# Nanobody substitutions against a DUF86 domain-containing protein

The surface this nanobody covers on its target, a DUF86 domain-containing protein from the Terrabacteria group, is mostly helical, with a little contribution from loops. It mixes hydrophobic and aromatic side chains with acidic and basic ones. All structures and outcomes described here are computed predictions, and no affinity has been measured.

Target sequence: MSRDLESLIDIERAATRILRFSQGIQYSQLIDNNEKLSAILYQVTIIGEATKRISPEFRQSHPEIPWRNLAGMRDIIIHQYDQVDFDIVWDVIQHKLPQLLISLQPLITNFNTPS

Starting nanobody sequence: EVQLLESGGGLVQPGGSLRLSCAASGFTFSSYAMSWVRQAPGKGPEWVSGIGYFRGKAYYARSVKGRFTISRDNSKNTLYLQMNSLRAEDTAVYYCARLSYFSIFYEDLEGIDYRGQGTLVTVSS

Here is the predicted structure of the unmutated complex.
Amino acid sequence: MSRDLESLIDIERAATRILRFSQGIQYSQLIDNNEKLSAILYQVTIIGEATKRISPEFRQSHPEIPWRNLAGMRDIIIHQYDQVDFDIVWDVIQHKLPQLLISLQPLITNFNTPS
Amino acid sequence: EVQLLESGGGLVQPGGSLRLSCAASGFTFSSYAMSWVRQAPGKGPEWVSGIGYFRGKAYYARSVKGRFTISRDNSKNTLYLQMNSLRAEDTAVYYCARLSYFSIFYEDLEGIDYRGQGTLVTVSS
């Protein structure tokens, strides 16, 4: 399996885990649940590392994926003195990761199909 | 069809105040994070402030924190920047900017998909 394909699958799996961990939560529960938050942030780190392994050529040919956002997401969420930006975490869970999974699916499914 | 039209710039003395406005059209304003970017003469662009769409959380560059206030009025499709305690180093063209839907980088110029023509702010004695 190519390194790019493995990395795409790692991103998909981590994003799916985050959505599963956060299923049915309210914004206030996100703030109060350190264990769930820690699990989410660990998966965000996995997404960032997998994104950095994807070749520049692949990233350039697929500008619909927000590669820089994915690679830097943990640093955006965690500010000075390890303060968590819960508004960004909430937006990521509610909007960005679901959209990412939709965008990733054809890239994984069609990986070996020339365009 | 996306348009961002800045106004409110002008000449002001150090210590003075200005309020910038940005009229947005051609997109669903309430669904996008927005920012202000400035460019001083002979320098590259600098992010100044950003505001989220979910709860309107505001973000500021250290150079302006405590002096500038970003706000938005979704009923008027308008972004604002209240600038107080102005200094000579605040002299720049100020641009209203929309971040792409996917961007979470409020401090990143590369997340911007549209910006206006800008409004000049000059701070001099």

Residues are numbered sequentially along each chain, not by an antibody scheme. The starting binder meets the target through its CDR2 and CDR3 loops. In CDR2, Y53, F54, R55, K57 and Y59 together cover the target's Y27, D85, D87, W90, D91 and H95. In CDR3, Y101, F102, I104, F105 and D108 reach a patch that includes the target's P66, R68, N69, M73, I76 and K96. Each design makes one substitution in the running best, initially the starting nanobody, and is compared with it.

Design 1. D108F puts an aromatic ring in place of a CDR3 aspartate that forms a salt bridge with the target's R68. The variant is expected to be a weaker binder, so D108 stays. No reliable pose is predicted, which leaves the new contacts unknown. Phenylalanine can stack against arginine, but here that possibility probably does not make up for the lost negative charge.

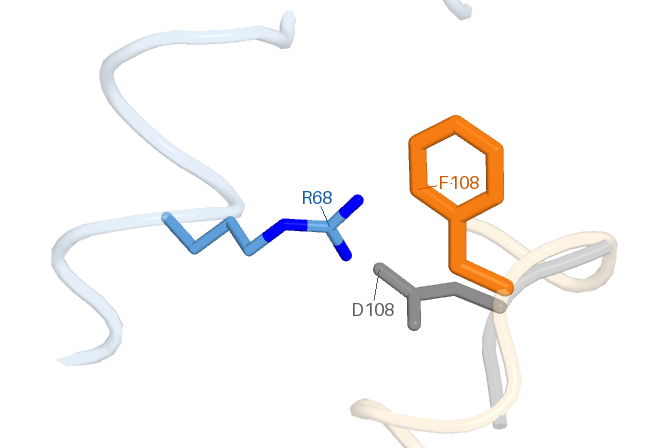
D108F laid onto the earlier design's pose, with the old side chain in gray, the new one in orange and the target's R68 in blue. Only one of the repeated predictions is pictured each time, with dashes for its possible hydrogen bonds; the discussion ignores those that don't recur across predictions.

Design 2. Y101F removes the hydroxyl from a CDR3 tyrosine whose contact is a backbone hydrogen bond with the target's K96. The modelled interface improves, and this becomes the running best. F101 keeps that bond and also rests against the target's H95, K96 and Q99. The hydroxyl may have been awkward to accommodate here, although the contacts alone do not establish the cause of the gain.

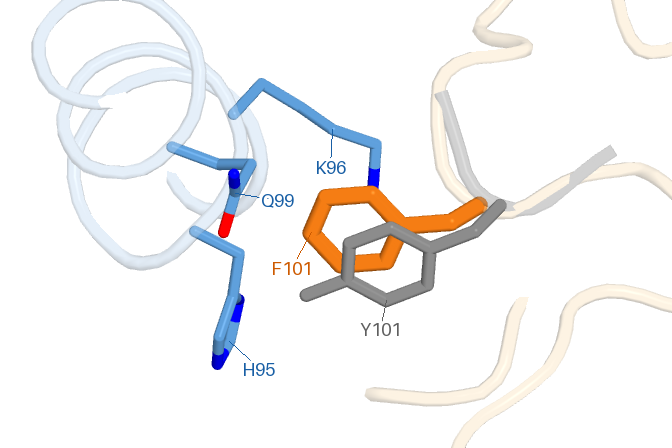
Y101F beside the target's H95, K96 and Q99.

Design 3. F54Y adds a hydroxyl to the CDR2 ring that lies against the target's Y27 and W90. The modelled interface deteriorates sharply, and the substitution is dropped. The variant cannot be placed on the target with confidence. A plausible explanation is that this aromatic patch favors a nonpolar partner, since burying a hydroxyl costs it its hydrogen bonds to water.

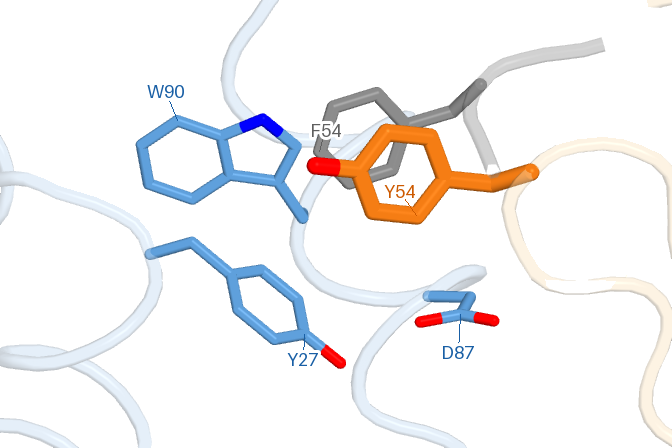
F54Y with the target's Y27, D87 and W90.

Design 4. F54I exchanges the same ring, the partner of the target's Y27 and W90, for a branched aliphatic side chain. A weaker binder is expected, and F54 is retained. The pose is too uncertain to interpret. Isoleucine preserves hydrophobic character, but it is shorter and lacks a flat face, so it probably covers the target's rings less well.

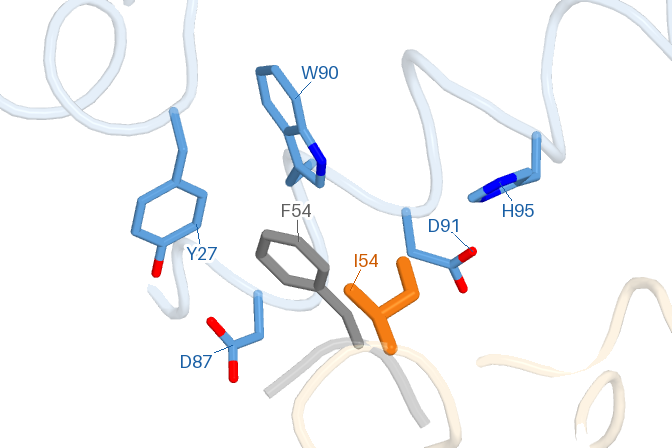
F54I among the target's Y27, D87, W90, D91 and H95.

Design 5. F54H offers the target's Y27 and W90 a smaller, nitrogen-containing ring in place of phenylalanine. This design is expected to be a much weaker binder and is set aside. It yields no trustworthy contacts. Because polar histidine fares worse than isoleucine, hydrophobicity seems to matter more at this position than aromaticity alone.

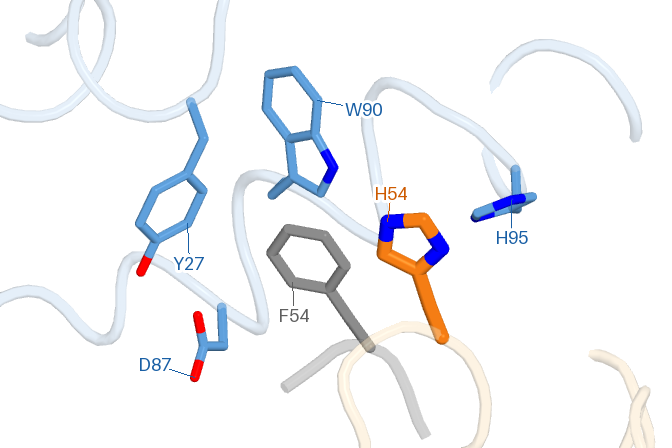
F54H near the target's Y27, D87, W90 and H95.

Design 6. K57E reverses the charge of a CDR2 lysine that lies along the target's D85 and D87 and forms a salt bridge with D85. The modelled interface deteriorates greatly, so the lysine stays. Although the binding geometry is unresolved, electrostatics suggests a reason: glutamate gives up the salt bridge and would bring a negative charge to an already acidic patch.

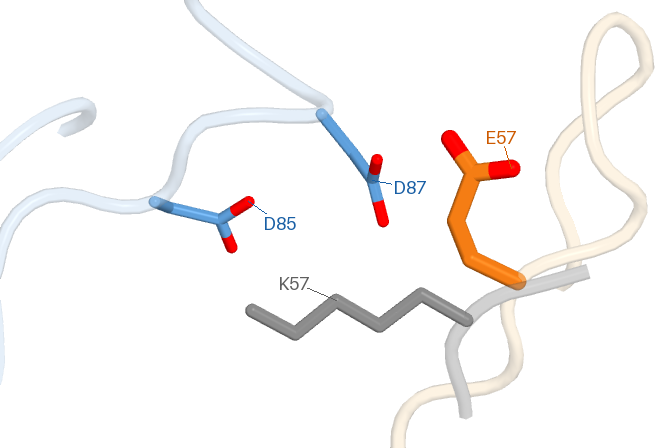
K57E with the target's D85 and D87.

Design 7. I104W enlarges a CDR3 residue that, in the running best, touches the target's N69, M73, I76, I88 and K96. The modelled interface is essentially unchanged in quality, and I104 is kept. Tryptophan retains the target's N69, M73 and K96, and trades I76 and I88 for P66, L70 and V92. Meanwhile the binder's F101, F102 and F105 lose their packing against the target's K96, Q99 and N69, respectively. The local gains and neighboring losses may simply cancel.

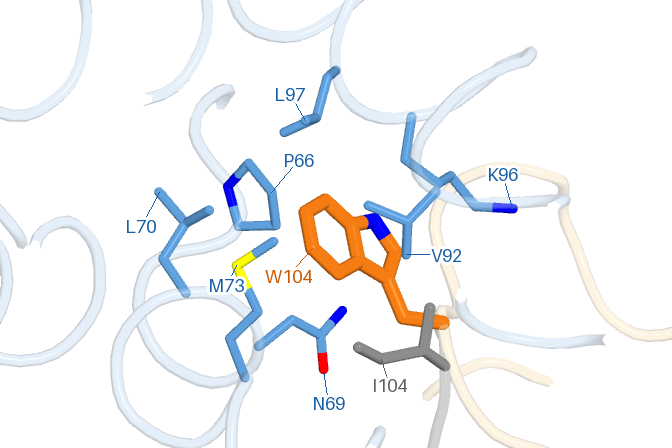
I104W surrounded by the target's P66, N69, L70, M73, V92, K96 and L97.

Design 8. R55N shortens and neutralizes a CDR2 arginine that leans on the target's Y27, hydrogen-bonds to it and forms a salt bridge with D87. The result is expected to be a far weaker binder and is not carried forward. No dependable pose emerges. Asparagine can make hydrogen bonds, but it has no charge and probably too little reach to serve both target residues.

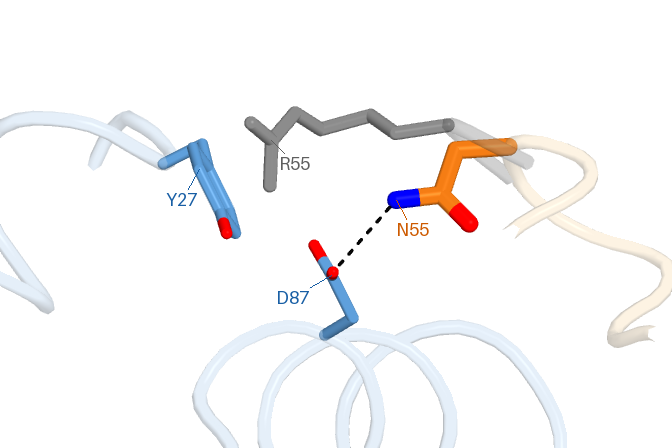
R55N beside the target's Y27 and D87.

Design 9. Y59L replaces a CDR2 tyrosine that both touches and hydrogen-bonds to the target's D85. There is a large deterioration in the modelled interface, and Y59 remains. Where the leucine would sit is uncertain. Its side chain cannot donate a hydrogen bond, which likely makes it a poor neighbor for the carboxylate.

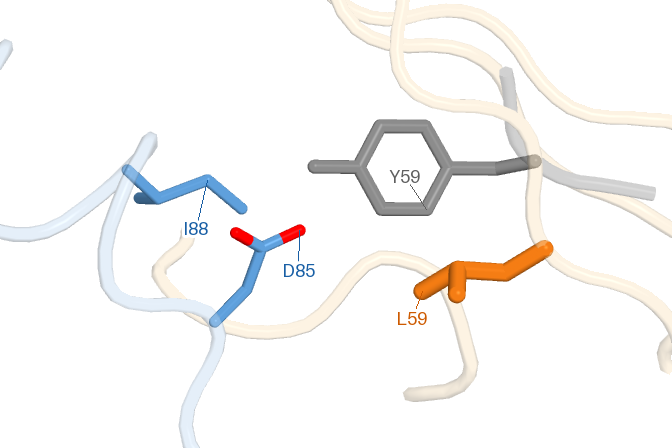
Y59L with the target's D85 and I88.

Design 10. Y59N puts a small polar amide in place of the same tyrosine, with its packing and hydrogen bond to the target's D85. A much weaker binder is expected, so the running best is unchanged. The prediction does not settle on a reliable arrangement. Polarity alone appears insufficient, perhaps because it takes the length of the tyrosine ring to bring a donor to the aspartate.

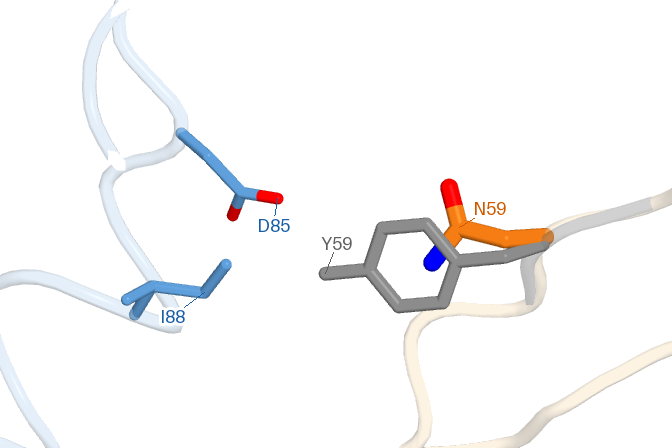
Y59N laid onto the earlier design's pose, near the target's D85 and I88.

Design 11. F54K places a flexible, positively charged side chain where the binder's phenylalanine meets the target's Y27 and W90. The modelled interface deteriorates severely, and F54 is kept. The new contacts cannot be assigned, but the target's nearby aspartates evidently offer no rescue. Tyrosine, histidine and lysine all cost more than isoleucine, which supports a preference for a nonpolar side chain here.

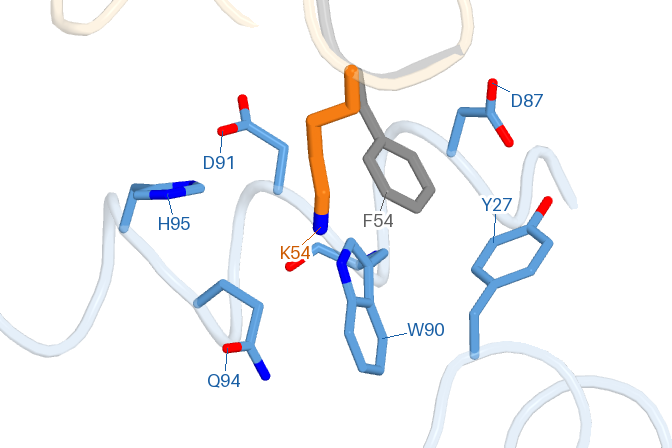
F54K laid onto the earlier design's pose, with the target's Y27, D87, W90, D91, Q94 and H95.

Design 12. F101K replaces the CDR3 ring that rests on the target's H95, K96 and Q99, at a position with a backbone hydrogen bond to K96. The variant is expected to bind about as well as the running best, which keeps F101. Lysine preserves the backbone bond but loses the packing, and the binder's F102 loses contact with the target's P66. The contacts do not explain why this costs so little. It suggests that the benefit of Y101F owes more to removing tyrosine than to the added packing.

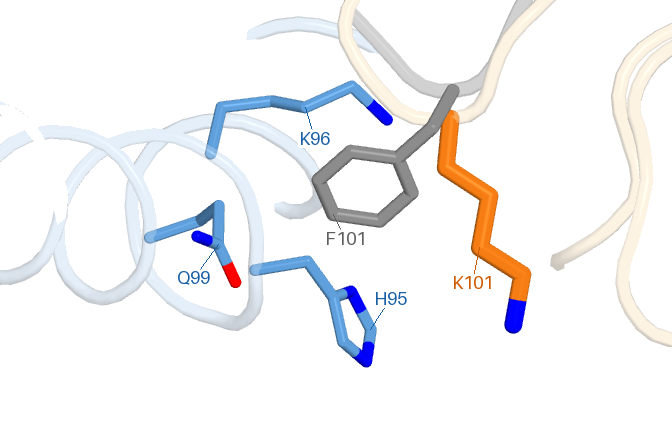
F101K beside the target's H95, K96 and Q99.

Design 13. F102W enlarges a CDR3 aromatic residue that sits against the target's P66 and Q99 and makes a backbone hydrogen bond with N69. This design is expected to be a much stronger binder and becomes the running best. W102 keeps those contacts and extends to the target's K96 and L100, while the binder's I104 and F105 stop packing against the target's N69. The broader indole ring probably fills this site more completely and buries more nonpolar surface.

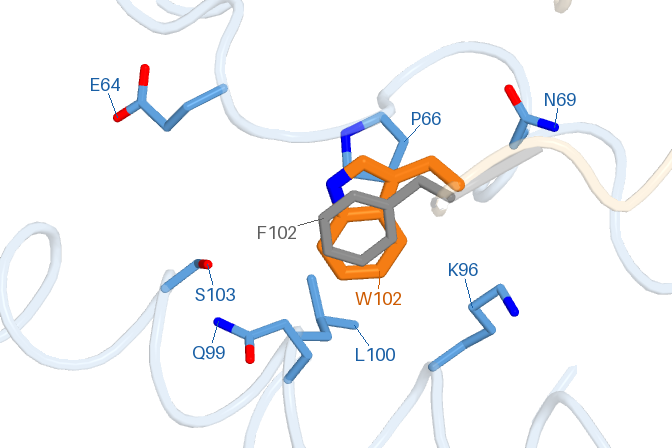
F102W among the target's E64, P66, N69, K96, Q99, L100 and S103.

Design 14. F105N substitutes a small polar residue for a CDR3 phenylalanine that, in the running best, touches only the target's I76. The modelled interface improves, and N105 is carried forward. Asparagine still contacts I76, and the binder's neighboring Y106 now meets the target's I88. The bulky ring may have been contributing little, and removing it may let the loop settle more favorably.

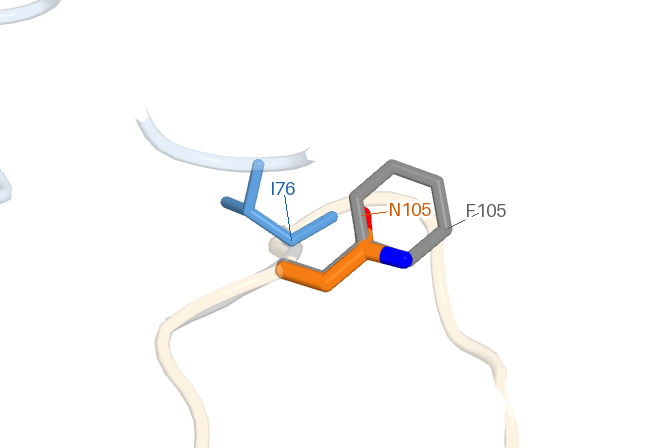
F105N next to the target's I76.

Design 15. Y59K introduces a positive charge in place of the binder tyrosine that lies against the target's D85 and hydrogen-bonds to it. The modelled interface deteriorates steeply, so the tyrosine stays. No pose is firm enough to show whether lysine pairs with the aspartate. Taken with leucine and asparagine, the result suggests that this position needs a rigid ring and a well-placed hydroxyl together, and that complementary charge is no replacement.

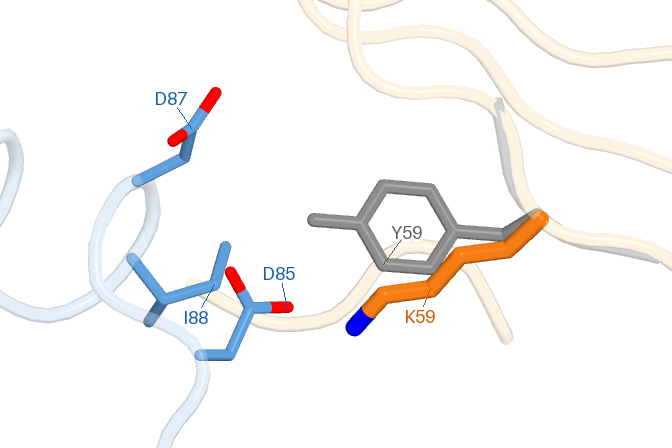
Y59K laid onto the earlier design's pose, with the target's D85, D87 and I88.

Design 16. W102M puts a flexible hydrophobic chain in place of the tryptophan that contacts the target's P66, K96, Q99 and L100 and has a backbone hydrogen bond with N69. The variant is expected to be a weaker binder, and W102 is retained. Methionine packs against the same residues but loses the backbone bond. The target's N69 instead forms backbone hydrogen bonds with the binder's I104 and N105 and touches I104. The binder's F101 and Y106 also lose their packing against the target's K96 and I88, respectively. A broad, rigid ring probably fills the site and supports the loop better than a slender chain.

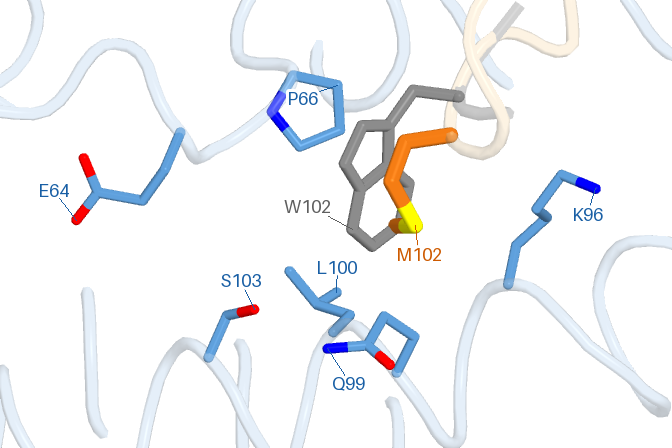
W102M among the target's E64, P66, K96, Q99, L100 and S103.

The best design overall is design 14, which carries Y101F+F102W+F105N. It is expected to be a much stronger binder than the starting nanobody, and its interface is predicted with confidence.

Final sequence: EVQLLESGGGLVQPGGSLRLSCAASGFTFSSYAMSWVRQAPGKGPEWVSGIGYFRGKAYYARSVKGRFTISRDNSKNTLYLQMNSLRAEDTAVYYCARLSFWSINYEDLEGIDYRGQGTLVTVSS

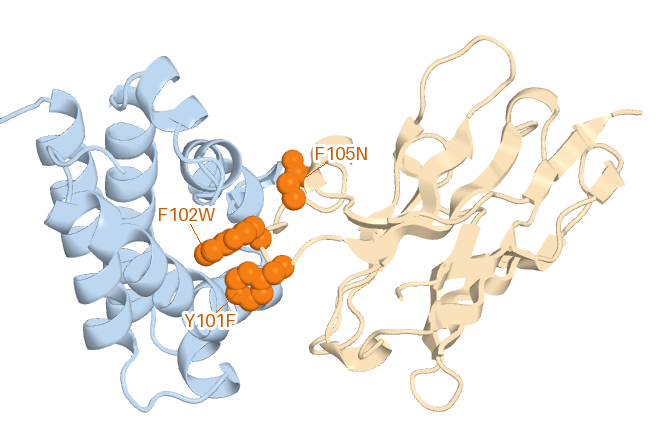
The whole final complex, with the target in pale blue, the binder in pale orange and the side chains of Y101F+F102W+F105N as orange spheres.

In CDR2, the predictions favor closely matched chemistry: a nonpolar ring at binder position 54 against the target's Y27 and W90, long positive side chains at 55 and 57 for the target's D87 and D85, and tyrosine at 59 for D85. The binder's Y53 hydrogen-bonds to the target's D91 and H95, although no substitution tests its importance.

In CDR3, they favor tryptophan at 102, against the target's P66, K96, Q99 and L100. Position 101 does about equally well with phenylalanine or lysine, and 104 with isoleucine or tryptophan. With W102 present, asparagine is preferred to phenylalanine at 105. An acidic residue at 108 suits the target's R68, which also pairs with the binder's E110 in the final model. The predictions argue against adding polarity at 54, giving up the charges at 55, 57 or 108, replacing the tyrosine at 59, or shrinking the side chain at 102.